Designing a minibinder against a Phenylobacterium endonuclease domain-containing protein

The target is an endonuclease domain-containing protein from Phenylobacterium sp.

Target sequence: MTEPEVMLWSRLRRRLPDEPVFRRQHPVGVYILDFFCPTARLAVEIDGHLHGEDAQRAHDERRDRWLVSQSLVVQRITASSVFEDVDEIADGLRILAASLAGQKP

Starting binder: MSDAERERRRRERVAKRLIFLAESQLKLAARSEGGGGDYYFRDAIVVFRYALRYDDSDAVRRRFLELASKIKDPKRRERFKRLVERVR

Modelled complex:
Amino acid sequence: MTEPEVMLWSRLRRRLPDEPVFRRQHPVGVYILDFFCPTARLAVEIDGHLHGEDAQRAHDERRDRWLVSQSLVVQRITASSVFEDVDEIADGLRILAASLAGQKP
Amino acid sequence: MSDAERERRRRERVAKRLIFLAESQLKLAARSEGGGGDYYFRDAIVVFRYALRYDDSDAVRRRFLELASKIKDPKRRERFKRLVERVR
Repeated sequence: MTEPEVMLWSRLRRRLPDEPVFRRQHPVGVYILDFFCPTARLAVEIDGHLHGEDAQRAHDERRDRWLVSQSLVVQRITASSVFEDVDEIADGLRILAASLAGQKP
Repeated sequence: MSDAERERRRRERVAKRLIFLAESQLKLAARSEGGGGDYYFRDAIVVFRYALRYDDSDAVRRRFLELASKIKDPKRRERFKRLVERVR
């Protein structure tokens, strides 16, 4: 796992009462998701690219289109945002997951 | 402080967390060339919809419109602005 993945997992792995549970390195079809929340059907991907890599963008687009076709909500997050404030990112993901699962955050 | 005030502050705090998440996605969209960034706009709109459910205020909408104005491609900028304006 990359450094931002380790940082984010250290926050998401915590099991809190009545909150959705995240998993890491979750296989779906031919893809492996960085993180996945089953009850929210939420896929989380950390993007380390700065920009300008057309082949990688095309692959990411095909991957995201397929994931959406499987009724997954996809959230792609910059590595820089994780480095800036991993706690804010993790809190936002937990809130989003709870909202998607029909829970109050 | 009253229960109503405590609940309002909770909703504002929740919306702020979601706004921070959406900013990350919009940074990806702003950096993307051509059509590759459209998925990042979709991601941000999902988050924006939930942020408004917790705090439906002019401040939240202005923040997202401000972020949209930073999109360099005029067609994408206008499309994202319309999406933000139509979410209720």

Every structure here, and every gain, loss or tie in binding, is a computational estimate rather than a measurement.

1. The first variant carries S24T and V47M. The binder's Ser24 hydrogen-bonds to target Thr78 and Ser81, while Val47 grazes target Gln75 and Leu96. Should the binder carry both mutations, its predicted affinity falls sharply, so the starting design remains the incumbent. No reliable complex emerges. Threonine's extra methyl may crowd a snug polar site, though Met47 could also be responsible.

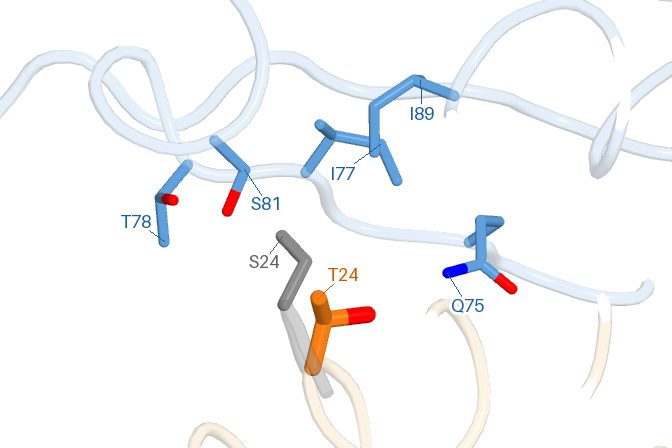
S24T near target Thr78 and Ser81, with the old side chain gray, the new one orange and target residues blue. Here and below, any dashes link polar atoms that lie close in one sampled model; the text counts only contacts that most of the models share.

2. D43T and Y54H alter the binder's second helix, where Asp43 rests against target Gln75, and Tyr54 hydrogen-bonds to target Ser99 and meets Pro105. The result is a looser predicted binder than the incumbent. His54 keeps the hydrogen bond but loses Pro105, and Thr43 only skims target Val74 and Gln75. Reduced packing may outweigh a new bond from binder Gln25 to the target's Arg76 backbone.

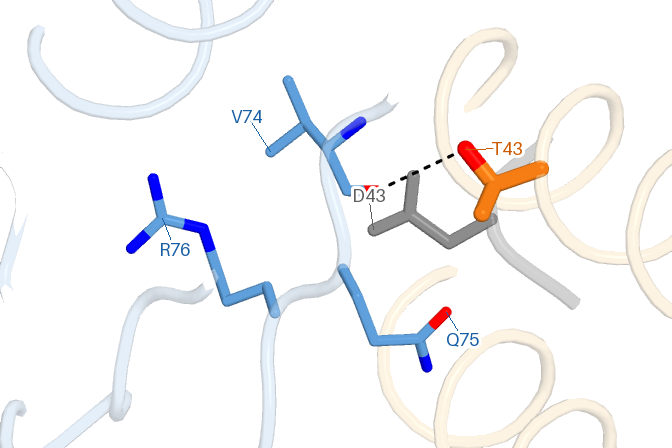
D43T beside target Val74, Gln75 and Arg76.

3. V14I and L18R change the first helix, where Val14 contacts target Ile95 and Pro105, and Leu18 contacts Ile95 and Leu96. Under these mutations, modelled binding is far worse. The binder's placement is uncertain, but putting charged arginine against a hydrophobic patch is the likelier cause.

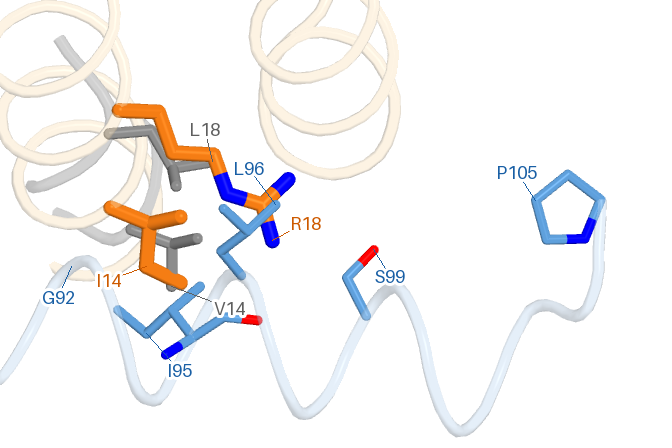
V14I and L18R near target Ile95, Leu96 and Pro105.

4. Y40N and D43N replace residues lying against target Arg76 and Gln75, respectively. Judged against the incumbent, this variant's predicted hold is firmer, and both mutations carry forward. Asn40 scarcely reaches Arg76, but Asn43 contacts target Val74 and hydrogen-bonds to its backbone. An amide can donate a hydrogen bond where aspartate cannot, which may suit this strand, although neither mutation is tested alone.

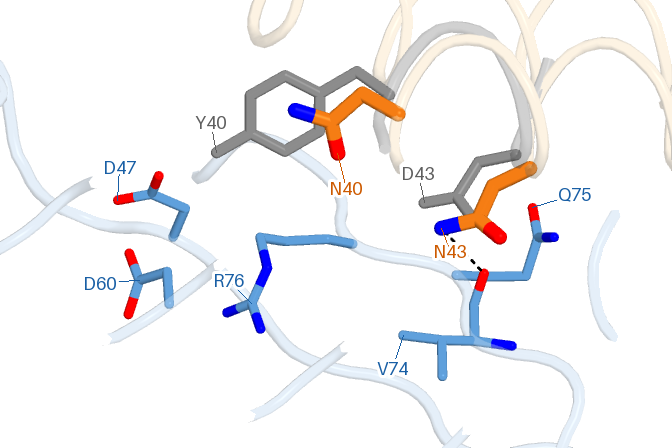
Y40N and D43N beside target Val74, Gln75 and Arg76.

5. Next come L21G and Y39V. Binder Leu21 sits against target Gly92, Leu93 and Leu96, and Tyr39 against target Asp64, Arg65 and Val68. Should the binder take both, its expected affinity drops steeply. No dependable arrangement is found. Glycine probably leaves a hydrophobic hollow unfilled and destabilizes the helix, while valine shortens the reach of position 39.

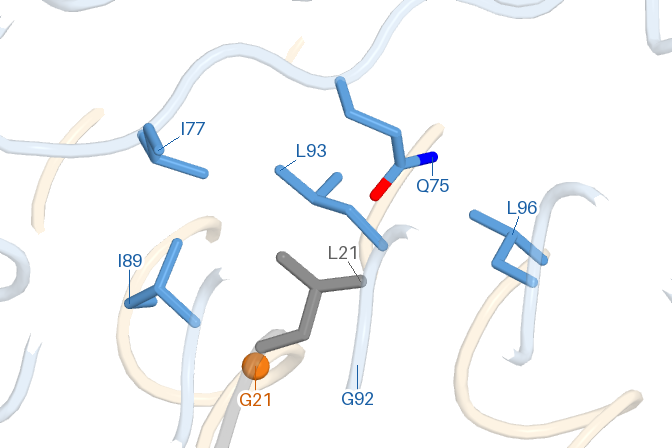
L21G laid onto the earlier design's pose, near target Gly92, Leu93 and Leu96.

6. V14L and Y54R replace residues that both touch target Ile95, with Tyr54 also engaging Ser99 and Pro105. The resulting binder is predicted to be looser than the incumbent. Leu14 retains Ile95, whereas Arg54 keeps only the Ser99 hydrogen bond. As with histidine, that bond seems insufficient without tyrosine's packing.

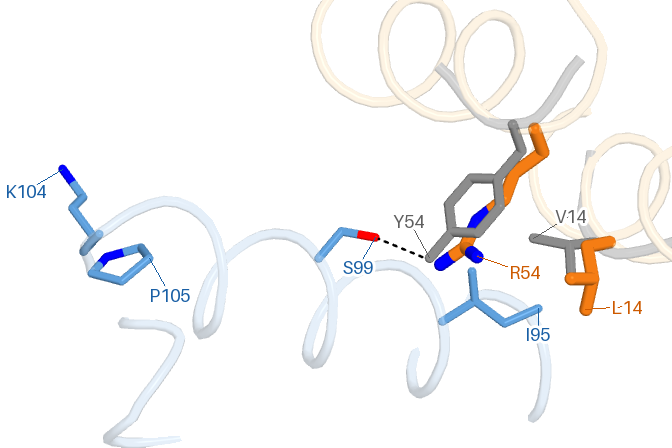
V14L and Y54R near target Ile95, Ser99 and Pro105.

7. K16F changes a lysine that just brushes target Glu88, and Y39L changes the tyrosine spanning target Asp64, Arg65 and Val68. Under this pair, computed binding is worse. Phe16 stays peripheral, Leu39 loses Arg65, and binder Ser24 loses its contact with target Ile77 and its bond to the Thr78 side chain. Leucine may cover too little of the target helix.

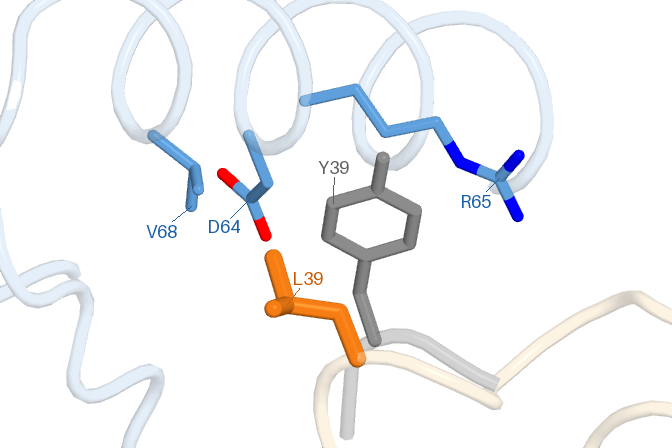
Y39L beside target Asp64, Arg65 and Val68.

8. L21W replaces the leucine against target Gly92, Leu93 and Leu96, and K27F replaces a lysine salt-bridged to target Glu84. Compared with the incumbent's, the modelled hold is far looser. There is no trustworthy structure to inspect, but tryptophan may overfill the site, and phenylalanine cannot form a salt bridge.

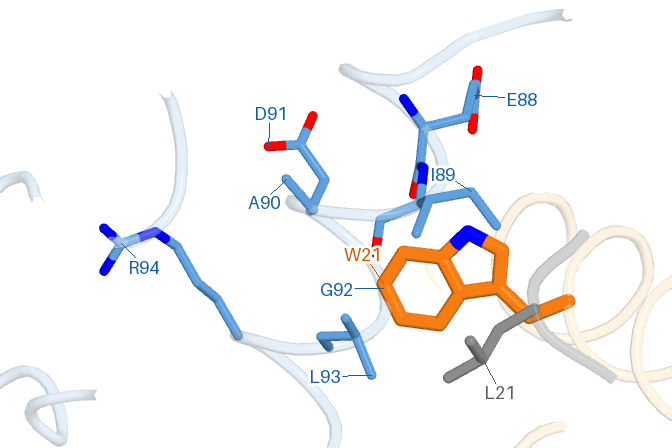
L21W laid onto the earlier design's pose, near target Ile89, Gly92 and Leu93.

9. L28V and R31I come together. Binder Leu28 contacts target Asp47 and Arg76 through Thr78, while Arg31 pairs with Asp47 and bonds to the target's His49 backbone. Should the binder carry them, predicted affinity holds about steady, and the incumbent stays. Val28 keeps the same partners, and the Ile31 backbone bonds to target Arg57. Salt bridges to target Asp47 and Glu84 disappear, suggesting that they are dispensable or compensated.

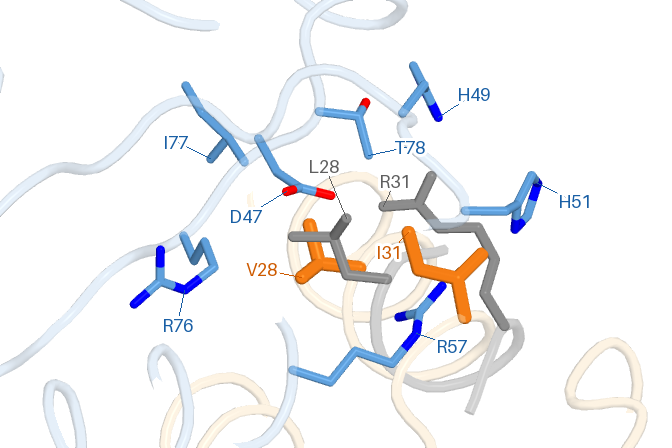
L28V and R31I near target Asp47, His49, Arg57 and Arg76.

10. S24G and Y39A shorten the serine bonded to target Thr78 and Ser81 and the tyrosine across target Asp64, Arg65 and Val68. What results is a looser computed binder than the incumbent. Gly24 makes no lasting contact, and Ala39 reaches only Asp64. Either loss could explain the decline, despite contacts gained elsewhere.

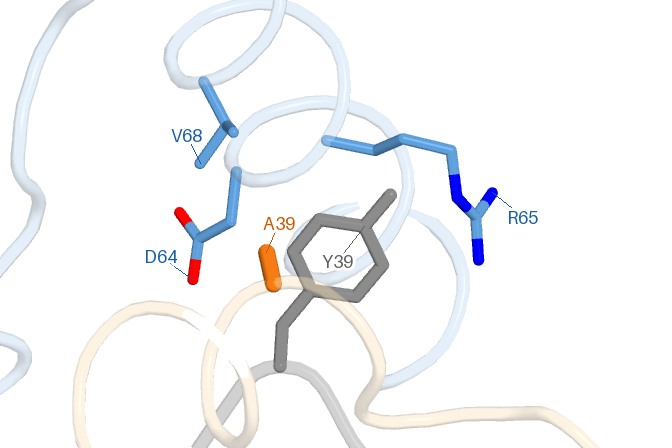
Y39A beside target Asp64, Arg65 and Val68.

11. F20Y adds a hydroxyl to the ring lying over target Glu84, Asp85, Glu88 and Ile89, and V46F enlarges a residue that grazes target Val73. Under these mutations, predicted binding is worse. Tyr20 loses Glu84, while Phe46 settles against target Val73 and Leu100. The contacts show a trade without clearly explaining the result.

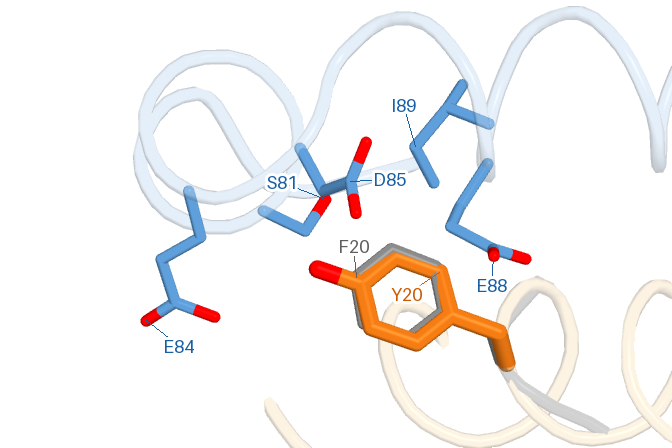
F20Y near target Glu84, Asp85, Glu88 and Ile89.

12. R10F replaces an arginine bonded to the target's Pro105 backbone, and L18I reshapes the leucine against target Gly92, Ile95 and Leu96. Judged against the incumbent, the expected hold is looser. Phe10 has no stable partner, and Ile18 keeps only Ile95. Shape may matter as well as hydrophobicity at position 18, though the lost hydrogen bond could contribute.

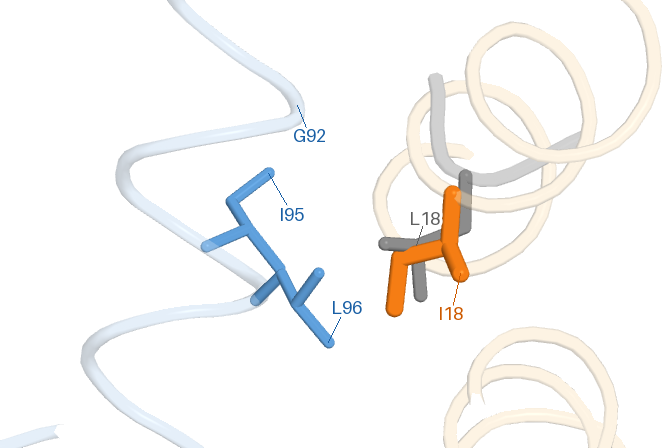
L18I beside target Gly92, Ile95 and Leu96.

13. G36L and N40G alter residues in faint contact with target Glu61 and Arg76, respectively. Should the binder adopt them, its computed affinity stays about level, and neither is kept. Leu36 meets target Asp60, Glu61, Asp64 and Arg76, while Gly40 disengages and polar bonds vanish elsewhere. A hydrophobic side chain probably earns little on such a charged surface.

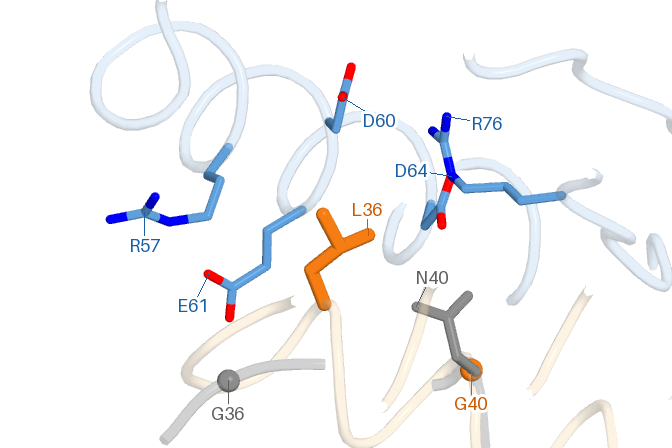
G36L and N40G near target Glu61, Asp64 and Arg76, with the old binder laid onto the new pose.

14. G35D changes a glycine with no regular target partner, and N40D changes the asparagine skimming target Arg76. The resulting binder is predicted to be about as tight as the incumbent, which stays. Asp35 brushes target Glu61, and Asp40 lies near the similarly charged target Asp64. Solvent exposure may soften the repulsion.

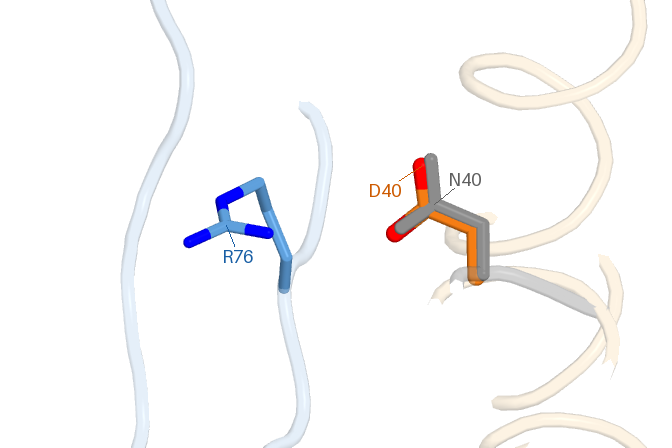
N40D beside target Arg76.

15. F20E removes the ring over target Glu84, Asp85, Glu88 and Ile89, and Y50F removes the hydroxyl from the ring against target Leu96, Ser99 and Leu100. Under this pair, modelled binding is much worse. No credible complex is predicted. Repulsion between Glu20 and the acidic cluster is plausible, but a role for the missing hydroxyl cannot be excluded.

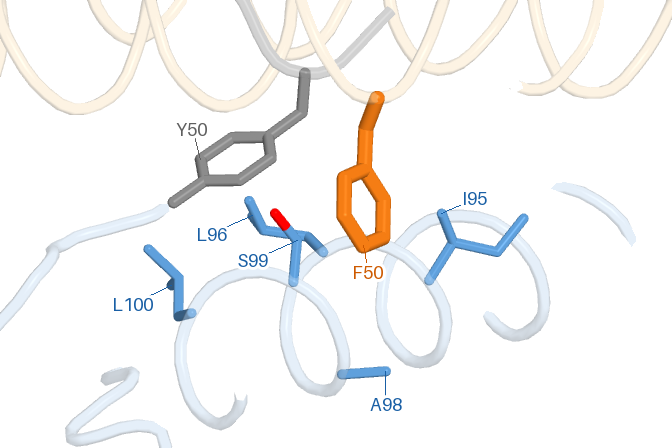
Y50F near target Leu96, Ser99 and Leu100.

16. G36T and V46R replace residues that lightly touch target Glu61 and Val73, respectively. Set against the incumbent, this variant has a firmer predicted hold, and it takes over. Thr36 hydrogen-bonds to target Asp64, Arg46 rests against Val73, and binder Leu21 gains target Ile77, although salt bridges to target Glu84 and Glu88 are lost. A hydroxyl may suit the acidic patch better than leucine does, but the two mutations' effects cannot be separated.

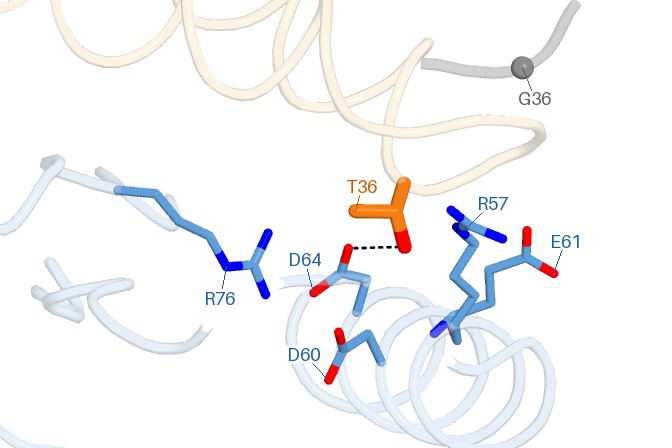
G36T near target Glu61 and Asp64, with the old binder laid onto the new pose.

17. R17Y and E33D follow. Binder Arg17 lies along target Glu88, Asp91 and Ile95 and salt-bridges to Asp91, while Glu33, in a binder loop, hardly reaches target Glu61. Should the binder carry both, its predicted affinity plunges. Its position cannot be assigned with confidence, but losing arginine's charge pairing seems the likelier cause.

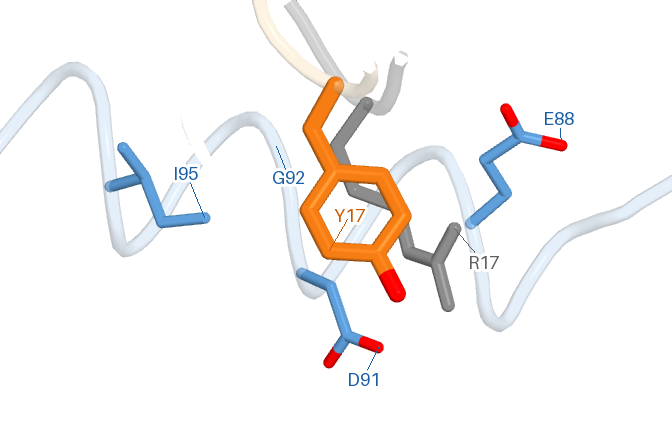
R17Y beside target Glu88, Asp91 and Ile95.

18. R11N changes an arginine without a persistent target contact, and S24F replaces the serine that touches target Ile77 and bonds to Thr78 and Ser81. The outcome is a far looser predicted binder than the incumbent. Asn11 remains unengaged, and the binder docks differently, with Phe24 against target Gln75, Ile77, Gly92, Leu93 and Leu96. The ring probably cannot fit serine's site and instead takes the surface used by binder Leu21.

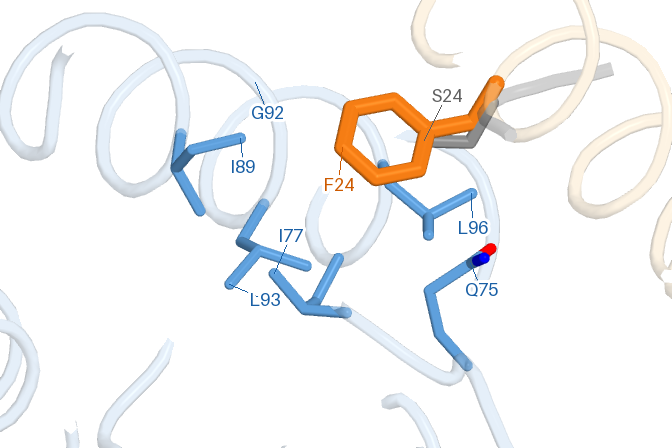
S24F near target Ile77, Leu93 and Leu96, with the old binder laid onto the new pose.

The best design is variant 16, which carries G36T, Y40N, D43N and V46R. It is predicted to bind far better than the start, through a confidently modelled interface.

Final binder: MSDAERERRRRERVAKRLIFLAESQLKLAARSEGGTGDYNFRNAIRVFRYALRYDDSDAVRRRFLELASKIKDPKRRERFKRLVERVR

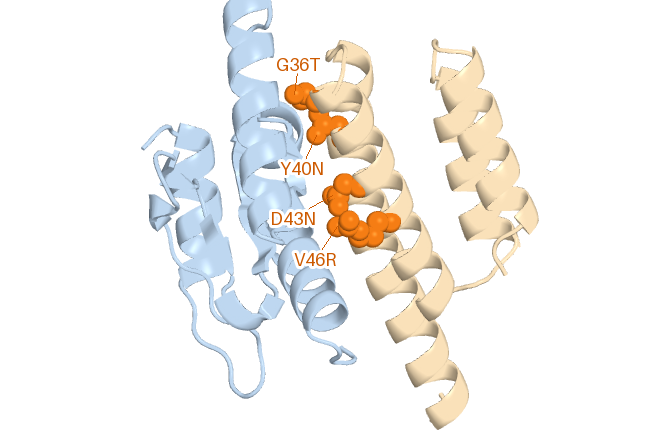
The final complex, with the target pale blue, the binder pale orange and side chains that differ from the start as orange spheres.

The predictions favor a closely fitted hydrophobic center bordered by polar contacts, although paired mutations make each position's preference an inference. On the binder's first helix, they favor leucines at 18 and 21 against the target helix around Leu96, phenylalanine at 20 over target Ile89, and arginine at 17 beside target Asp91. Position 24 appears to need serine's small hydroxyl side chain for target Thr78 and Ser81.

On the second helix, they favor keeping tyrosines at 39, 50 and 54 for broad packing. They also favor threonine at 36 for target Asp64, asparagines at 40 and 43 along the target strand from Val74 to Arg76, and arginine at 46 against target Val73. Binder positions 28, 31, 35 and 40 look comparatively tolerant. The predictions argue against charge at 18, an acid at 20, much larger or smaller residues at 21 and 24, and trimming the ring at 39.